# Fitting a minibinder to a bacterial DUF3795 protein

How does a small protein cover oily side chains without stranding their polar neighbours away from water? That was the problem posed by our target, a bacterial DUF3795 domain-containing protein, whose site mixed aromatic rings with amides and charged groups.

The target sequence: MEKMIAYCGIKCSECPAFLATQKDDDNERKKVAEMWSKQFNAEIKPEDINCDGCLTEGGRLVDYCRVCEIRKCAREKRVENCAHCDDYGCEKLNKFITNVPDAKATLEEIRKSL

The starting binder, with 64 residues and three helices: DKEMLEFLKNQSVSSLYHAYMMVKHVIKKRAEENGDENYDEEEVDREMKRRMFRMIEIKKKLNQ

Here is the predicted structure of the unmutated complex.
């Protein structure tokens, strides 16, 4: 079964914002917004919970994805994700995946299958 | 809070990181819209990252 994997190795199929967007379910958006607001002591609104995944060309992105340096770099190099990049292990990616072991494991798995 | 703990238990580390990045950006955008001259990007980043790591540690204890 195909998984939606971001350039940085995040599995979008496991992300609450992506799932709420795929279902187009405003109640799920509200729940995600409420939980993230509590987790970070911030005001996140349901309208902030729109994401079609960072691979999308014309879909909806969480605003941060528009400025993400990893996404920008991967698109400029025309790689499917960082696992396909000759510079795998660069500083941009390493700053991210050091703190996100499940994304690192995903990229490592992809590299092994190349 | 039981509801939050259940949500956190089912939340992946990568989705927590995505949440941290998104929340940080929402705070920045709103500070710009409101003209908040007290907005400190490094302080917000440090606080949001601290909260993310705290929740990662809580998740580890929940899965023990």
């Amino acid at each position: 079964m195909e998984k939606m994997i971001a350039y940085c190795g995040i599995k979008c199929s496991e992300c609450p914002a992506f799932l709420a967007t795929q279902k187009d379910d405003d109640n799920e958006r509200k729940k995600v917004a409420e939980m993230w607001s509590k987790q970070f002591n911030a005001e996140i609104k349901p309208e902030d919970i729109n994401c079609d995944g960072c691979l999308t060309e014309g879909g909806r992105l969480v605003d941060y994805c528009r400025v993400c340096e990893i996404r920008k770099c991967a698109r400029e190099k025309r790689v499917e994700n960082c696992a396909h990049c000759d510079d795998y292990g660069c500083e941009k990616l390493n700053k991210f995946i050091t703190n996100v072991p499940d994304a690192k494991a995903t990229l490592e798995e992809i590299r092994k299958s190349l | 809070d039981k509801e939050m703990l259940e949500f956190l238990k089912n939340q992946s580390v990568s989705s927590l990181y995505h949440a941290y990045m998104m929340v940080k950006h929402v705070i920045k955008k709103r500070a710009e819209e409101n003209g908040d001259e007290n907005y400190d990007e490094e302080e917000v980043d440090r606080e949001m990252k601290r909260r993310m790591f705290r929740m990662i540690e809580i998740k580890k204890k929940l899965n023990q």

Every structure and every effect on binding here came from computation, and none was measured.

Binder helix 2 ran across target W36, F40 and Y64, while helix 1 lay against target M35 and Q39, and helix 3 flanked target F40. Each step made substitutions in the current lead, the best design so far. I will mark target residues as such; all others belong to the binder.

## Along helix 2 and its flanks

In step 1, D1N+M21I+M48R left the binder about equally potent in the prediction. R48 added hydrogen bonds to the backbone of target F40 and N41, N1 lost the salt bridge to target K38, and I21 still met target Y64. Gain and loss may have cancelled, and the starting design stayed.

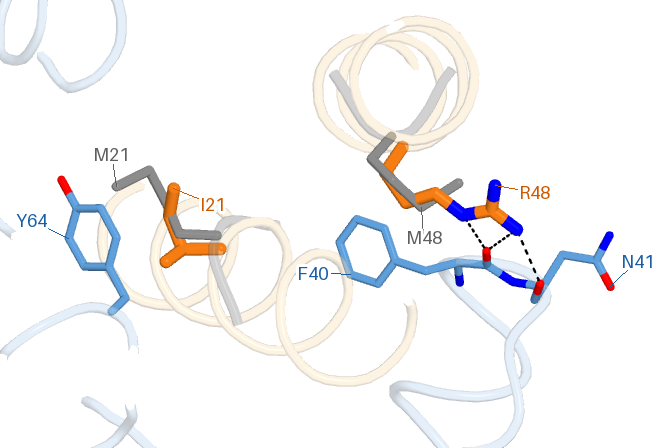
M48R and M21I beside target F40, N41 and Y64, with old side chains gray, new ones orange and target residues blue. Dashes in these pictures mark polar contacts in a single prediction; the text follows the consensus of the predictions, so the two can differ.

Step 2, Y17T+Y20K+M52L, was inconsequential for predicted binding and was set aside. T17 still reached target F96 and V100, and K20 still rested on target F40, which L52 only grazed. Neither tyrosine ring seemed essential.

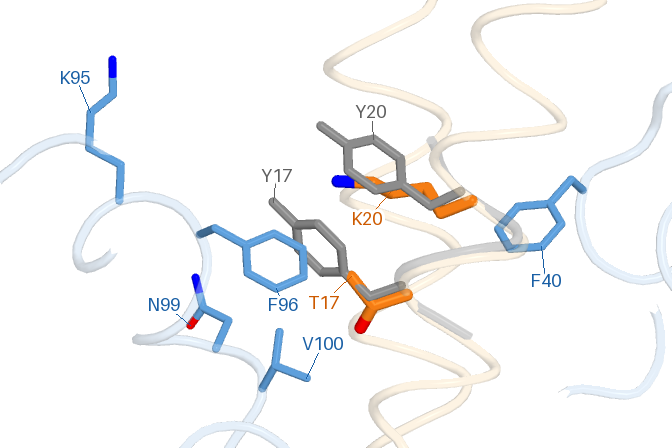
Y17T and Y20K with target F40, F96 and V100.

Step 3, the L8F+V26A+I56V variant, brought no clear computed gain or loss, so the current lead stood. The shorter A26 let go of target I44, while M22 picked up target A17 and C51, perhaps in compensation.

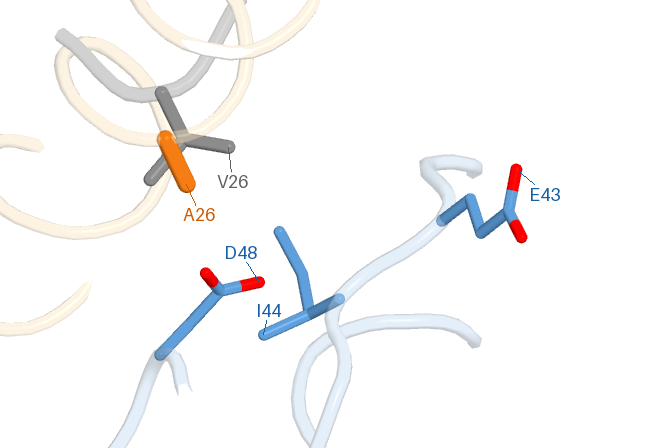
V26A beside target I44 and D48.

In step 4, M4L+S14R+M52I was predicted to make the binder less potent and was discarded. R14 gained a salt bridge to target E14 but sat near the like charge of target K11. L4 lost target M35 and K38, and Q11 lost its hydrogen bond to target Q39. The new ion pair apparently could not pay for all that.

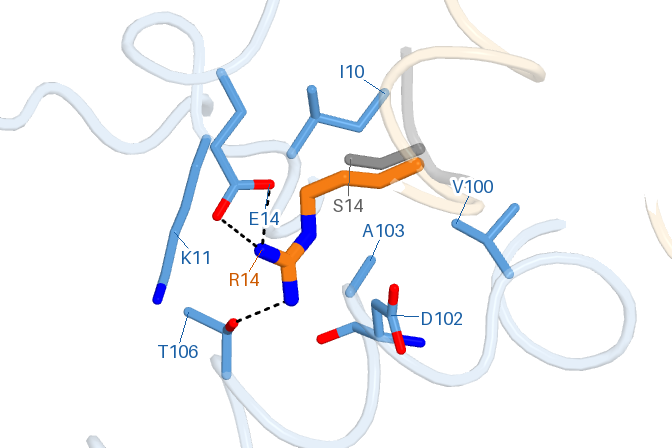
S14R among target I10, K11, E14, D102 and T106.

Step 5, V23F+V26L+E57R, was beneficial for predicted binding and became the current lead. Where valine had touched target F40 and I44, F23 also reached target W36, A42 and E43. L26 kept the same partners and R57 had no stable contact, so I suspected the ring, which offered more nonpolar surface to this patch.

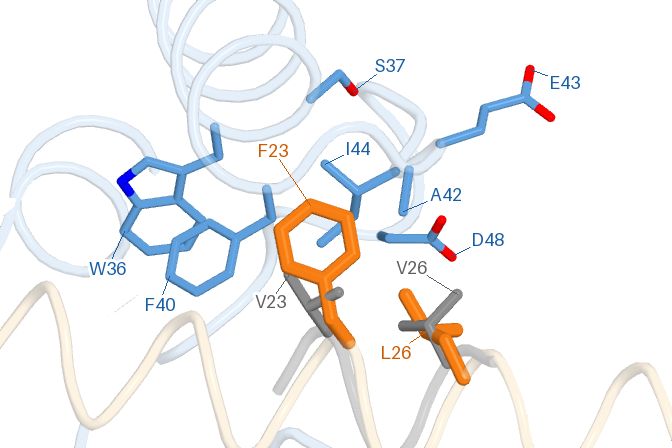
V23F and V26L with target W36, F40, A42, I44 and D48.

Step 6, the Q11T+Y20F+R51M variant, bound worse in the model and was dropped. T11 lost the hydrogen bond to target Q39, and M51 lost those to the backbone of target K38 and Q39. Since F20 still leaned on target F40, the missing polar contacts were a plausible cause.

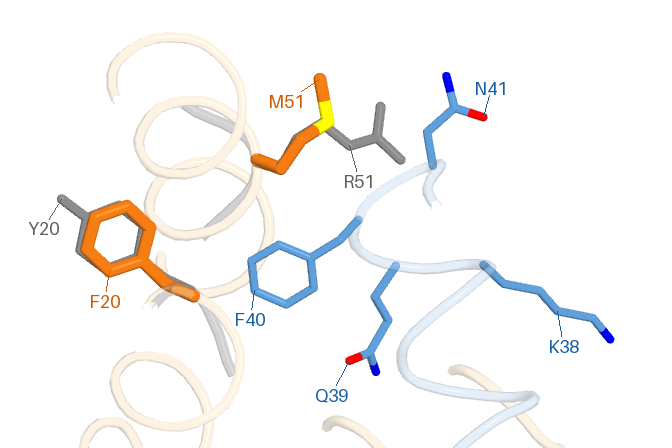
R51M and Y20F beside target K38, Q39 and F40.

In step 7, S14A+E37K made the binder more potent by prediction, and both were carried forward. A14 gave up serine's side-chain hydrogen bond to target D102 but kept the backbone one, along with its packing against target I10. K37 made no lasting contact, while R30 regained a salt bridge to target D48. Alanine's preference for helices may have helped; the contacts alone did not settle it.

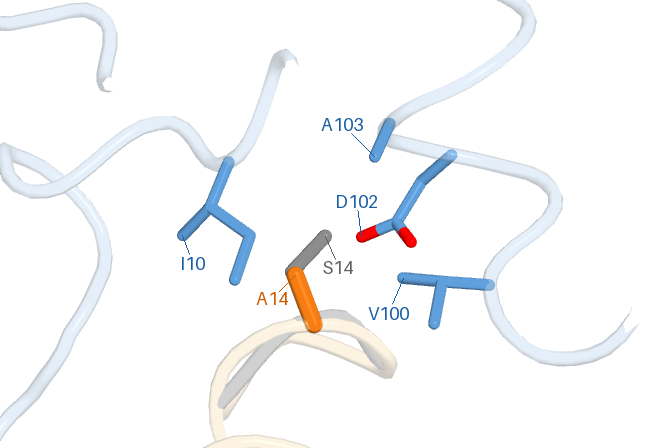
S14A beside target I10 and D102.

## Around target Q39 and F40

Step 8, N10H+F23V+K61L, was harmful to computed binding and was rejected. Going back to valine surrendered target W36, A42 and E43. Positions 10 and 61 had no steady partners before or after, which strengthened the case for a ring at 23.

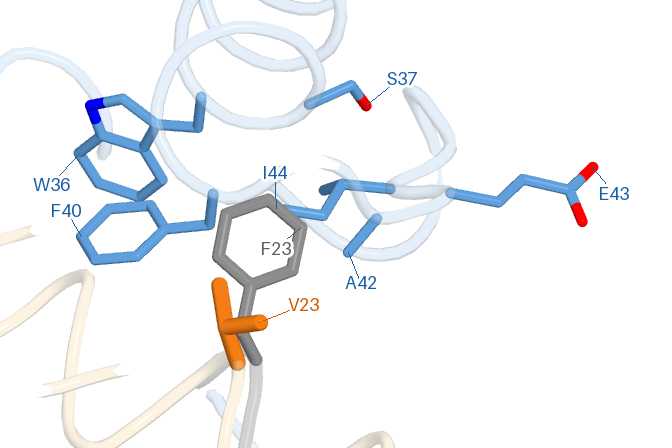
F23V with target W36, F40, A42 and I44.

Step 9, the L16F+Y20F variant, was expected to bind far worse and was dropped. Locally little changed: F16 only brushed target Q39 and F40, and F20 stayed on the latter. Farther off, A14 and H18 lost their hydrogen bonds to target D102 and Y64, respectively. The helix may have shifted, though the cause was unclear.

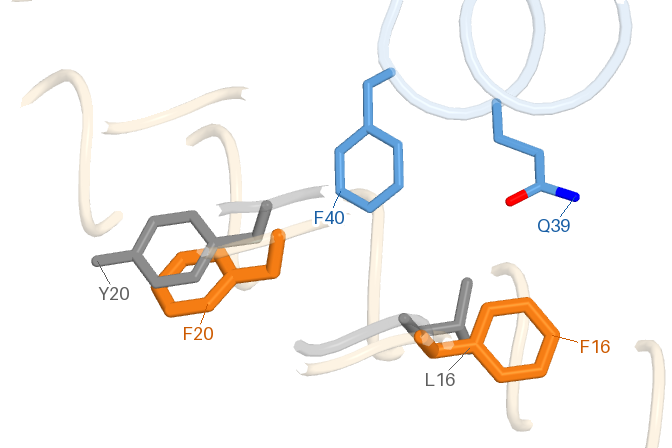
L16F and Y20F beside target Q39 and F40.

In step 10, D1E+L8M+M55K left the modelled binder far less potent than the current lead. E1 lost the salt bridge to target K38, a loss tolerated in step 1, and M8 remained peripheral. K55 still lay against target Q39, but M48 lost target F40. A charge in methionine's place may have been costly beside this aromatic patch.

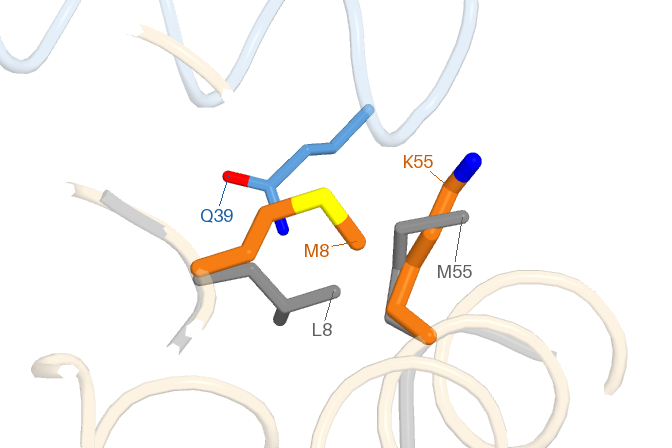
M55K and L8M beside target Q39.

Step 11, E3R+A19E, was very harmful to predicted binding and went no further. R3 paired with target E34 but approached the positive target K38. E19 hydrogen-bonded to target W36, yet put a carboxylate where alanine had nestled against target W36 and F40. Stripping water from that charge probably cost more than the bond returned.

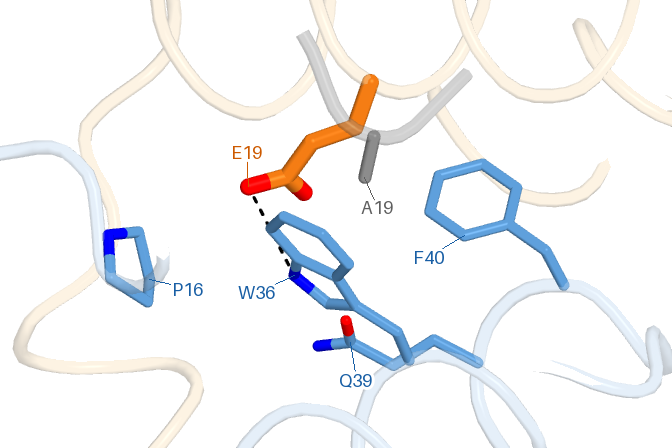
A19E among target P16, W36, Q39 and F40.

## The target loop around I44

Step 12, the R30P+F53R+M55K variant, fared far worse in the prediction and was dropped. It could not be placed reliably on the target, so its contacts were unknown. R30 had bonded to target D48 and the backbone of target E43, and F53 had rested on target N99. Proline might have disrupted helix 2, but the new charges on helix 3 were also suspects.

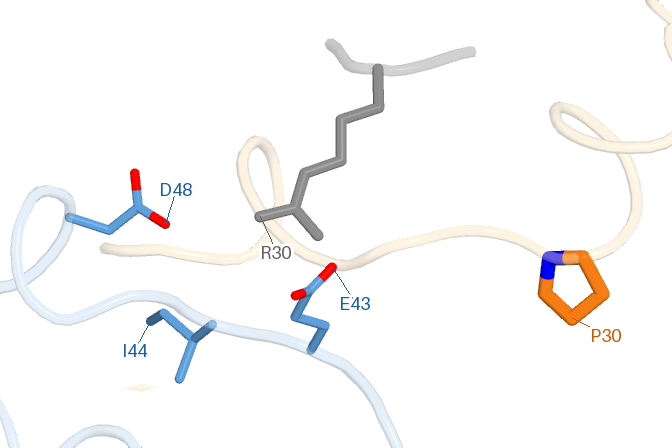
R30P, laid onto the earlier design's pose, near target E43, I44 and D48.

In step 13, D1N+Q11R+L26K was predicted to leave the binder far less potent, and the current lead held. K26 formed a salt bridge with target D48 but gave up target I44. R11 traded its hydrogen bond to target Q39 for packing on target P16, and N1 lost target K38. Again, a new ion pair seemed poor compensation.

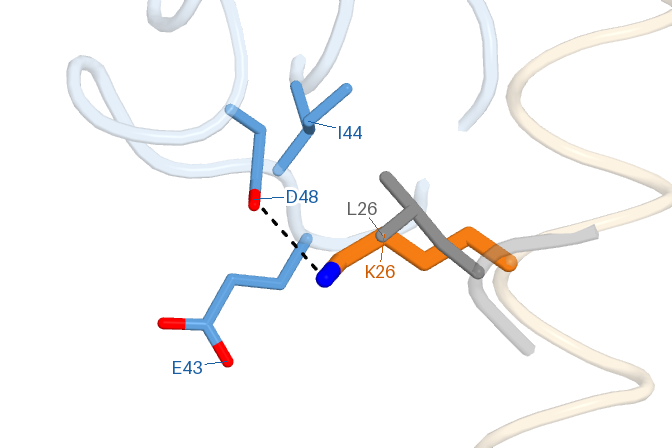
L26K beside target I44 and D48.

## From target Y64 across to F40

Step 14, H18F+E33R+D40S, was beneficial for computed binding and gave the new current lead. Histidine had touched target C15 and hydrogen-bonded to target Y64; phenylalanine instead settled against target W36, V62, Y64 and C65. As R33 and S40 had no stable partners, a nonpolar ring in this largely nonpolar pocket was the likeliest explanation, although it was never tested alone.

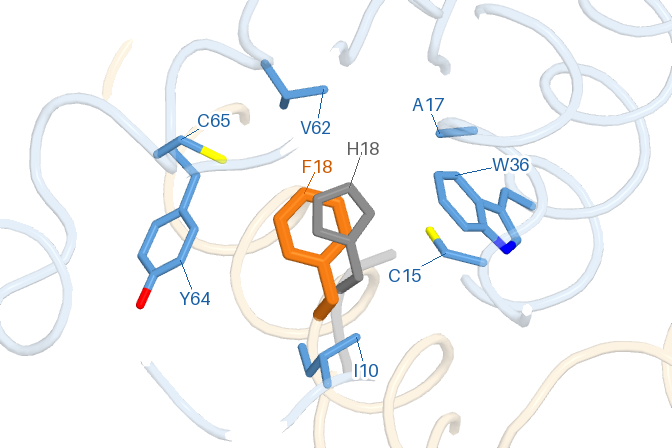
H18F among target W36, V62, Y64 and C65.

Step 15, the L8F+R51M variant, was modelled to bind far worse and was dropped. F8 now packed against target Q39, but M51 lost the hydrogen bond to that residue's backbone and the contact with target N41. L8F had been tolerated in step 3, whereas R51M had also figured in step 6, so suspicion fell on losing the arginine.

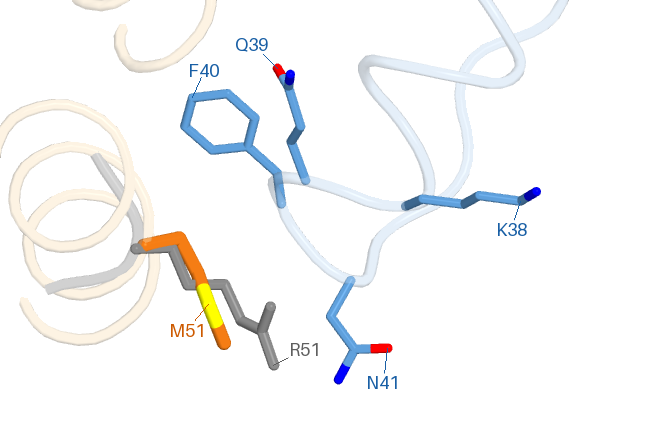
R51M beside target Q39, F40 and N41.

In step 16, A19E+M55E made the binder far less potent in the prediction and was rejected. E19 hydrogen-bonded to target W36 and Q39, and E55 stayed against the latter, while A14 lost its backbone bond to target D102. As before, partly burying charge was a likely cost, though the two substitutions could not be separated.

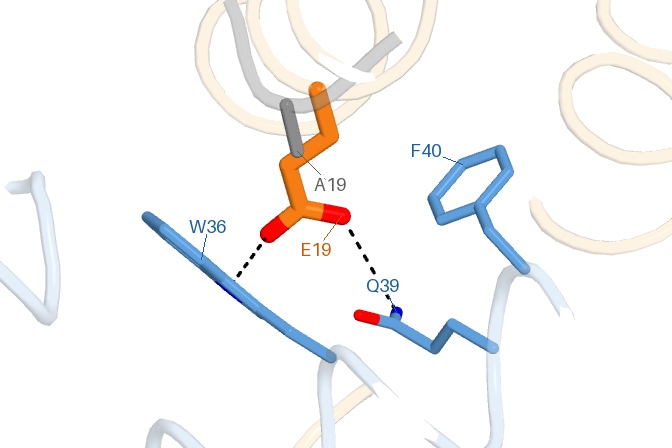
A19E with target W36, Q39 and F40.

## The whole interface

The best design came from step 14 and was predicted to bind far better than the start. It carried S14A+H18F+V23F+V26L+E33R+E37K+D40S+E57R.

Its sequence: DKEMLEFLKNQSVASLYFAYMMFKHLIKKRAERNGDKNYSEEEVDREMKRRMFRMIRIKKKLNQ

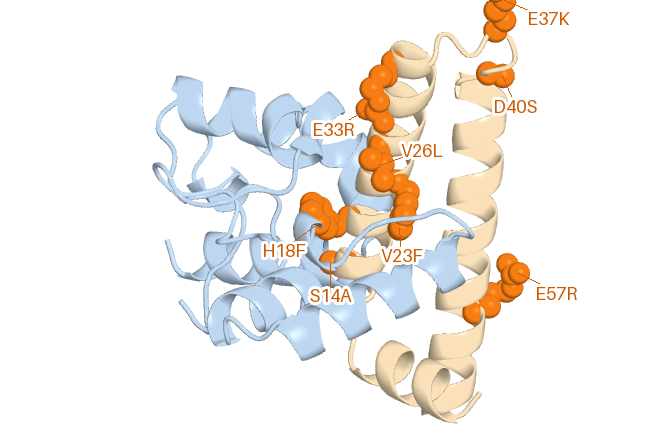
The final complex, with the target pale blue, the binder pale orange and side chains that differ from the start as orange spheres.

So what did this target want? The predictions favored a nonpolar face on helix 2, with phenylalanine at 18 against target W36, V62 and Y64, phenylalanine at 23 against target W36, F40 and I44, and small alanines at 14 and 19. On helix 1, M4 and F7 covered target M35.

Around that core, they favored hydrogen bonds to target Q39 from Q11 and R51, with an uncharged methionine at 55. They disfavored designs with charge at 19 or 55, arginine at 14, lysine at 26, proline at 30, or phenylalanine at both 16 and 20. Because substitutions came in groups, each assignment remained an inference, but the broad preference was to cover the target's rings with nonpolar side chains and keep polar bonds at the rim.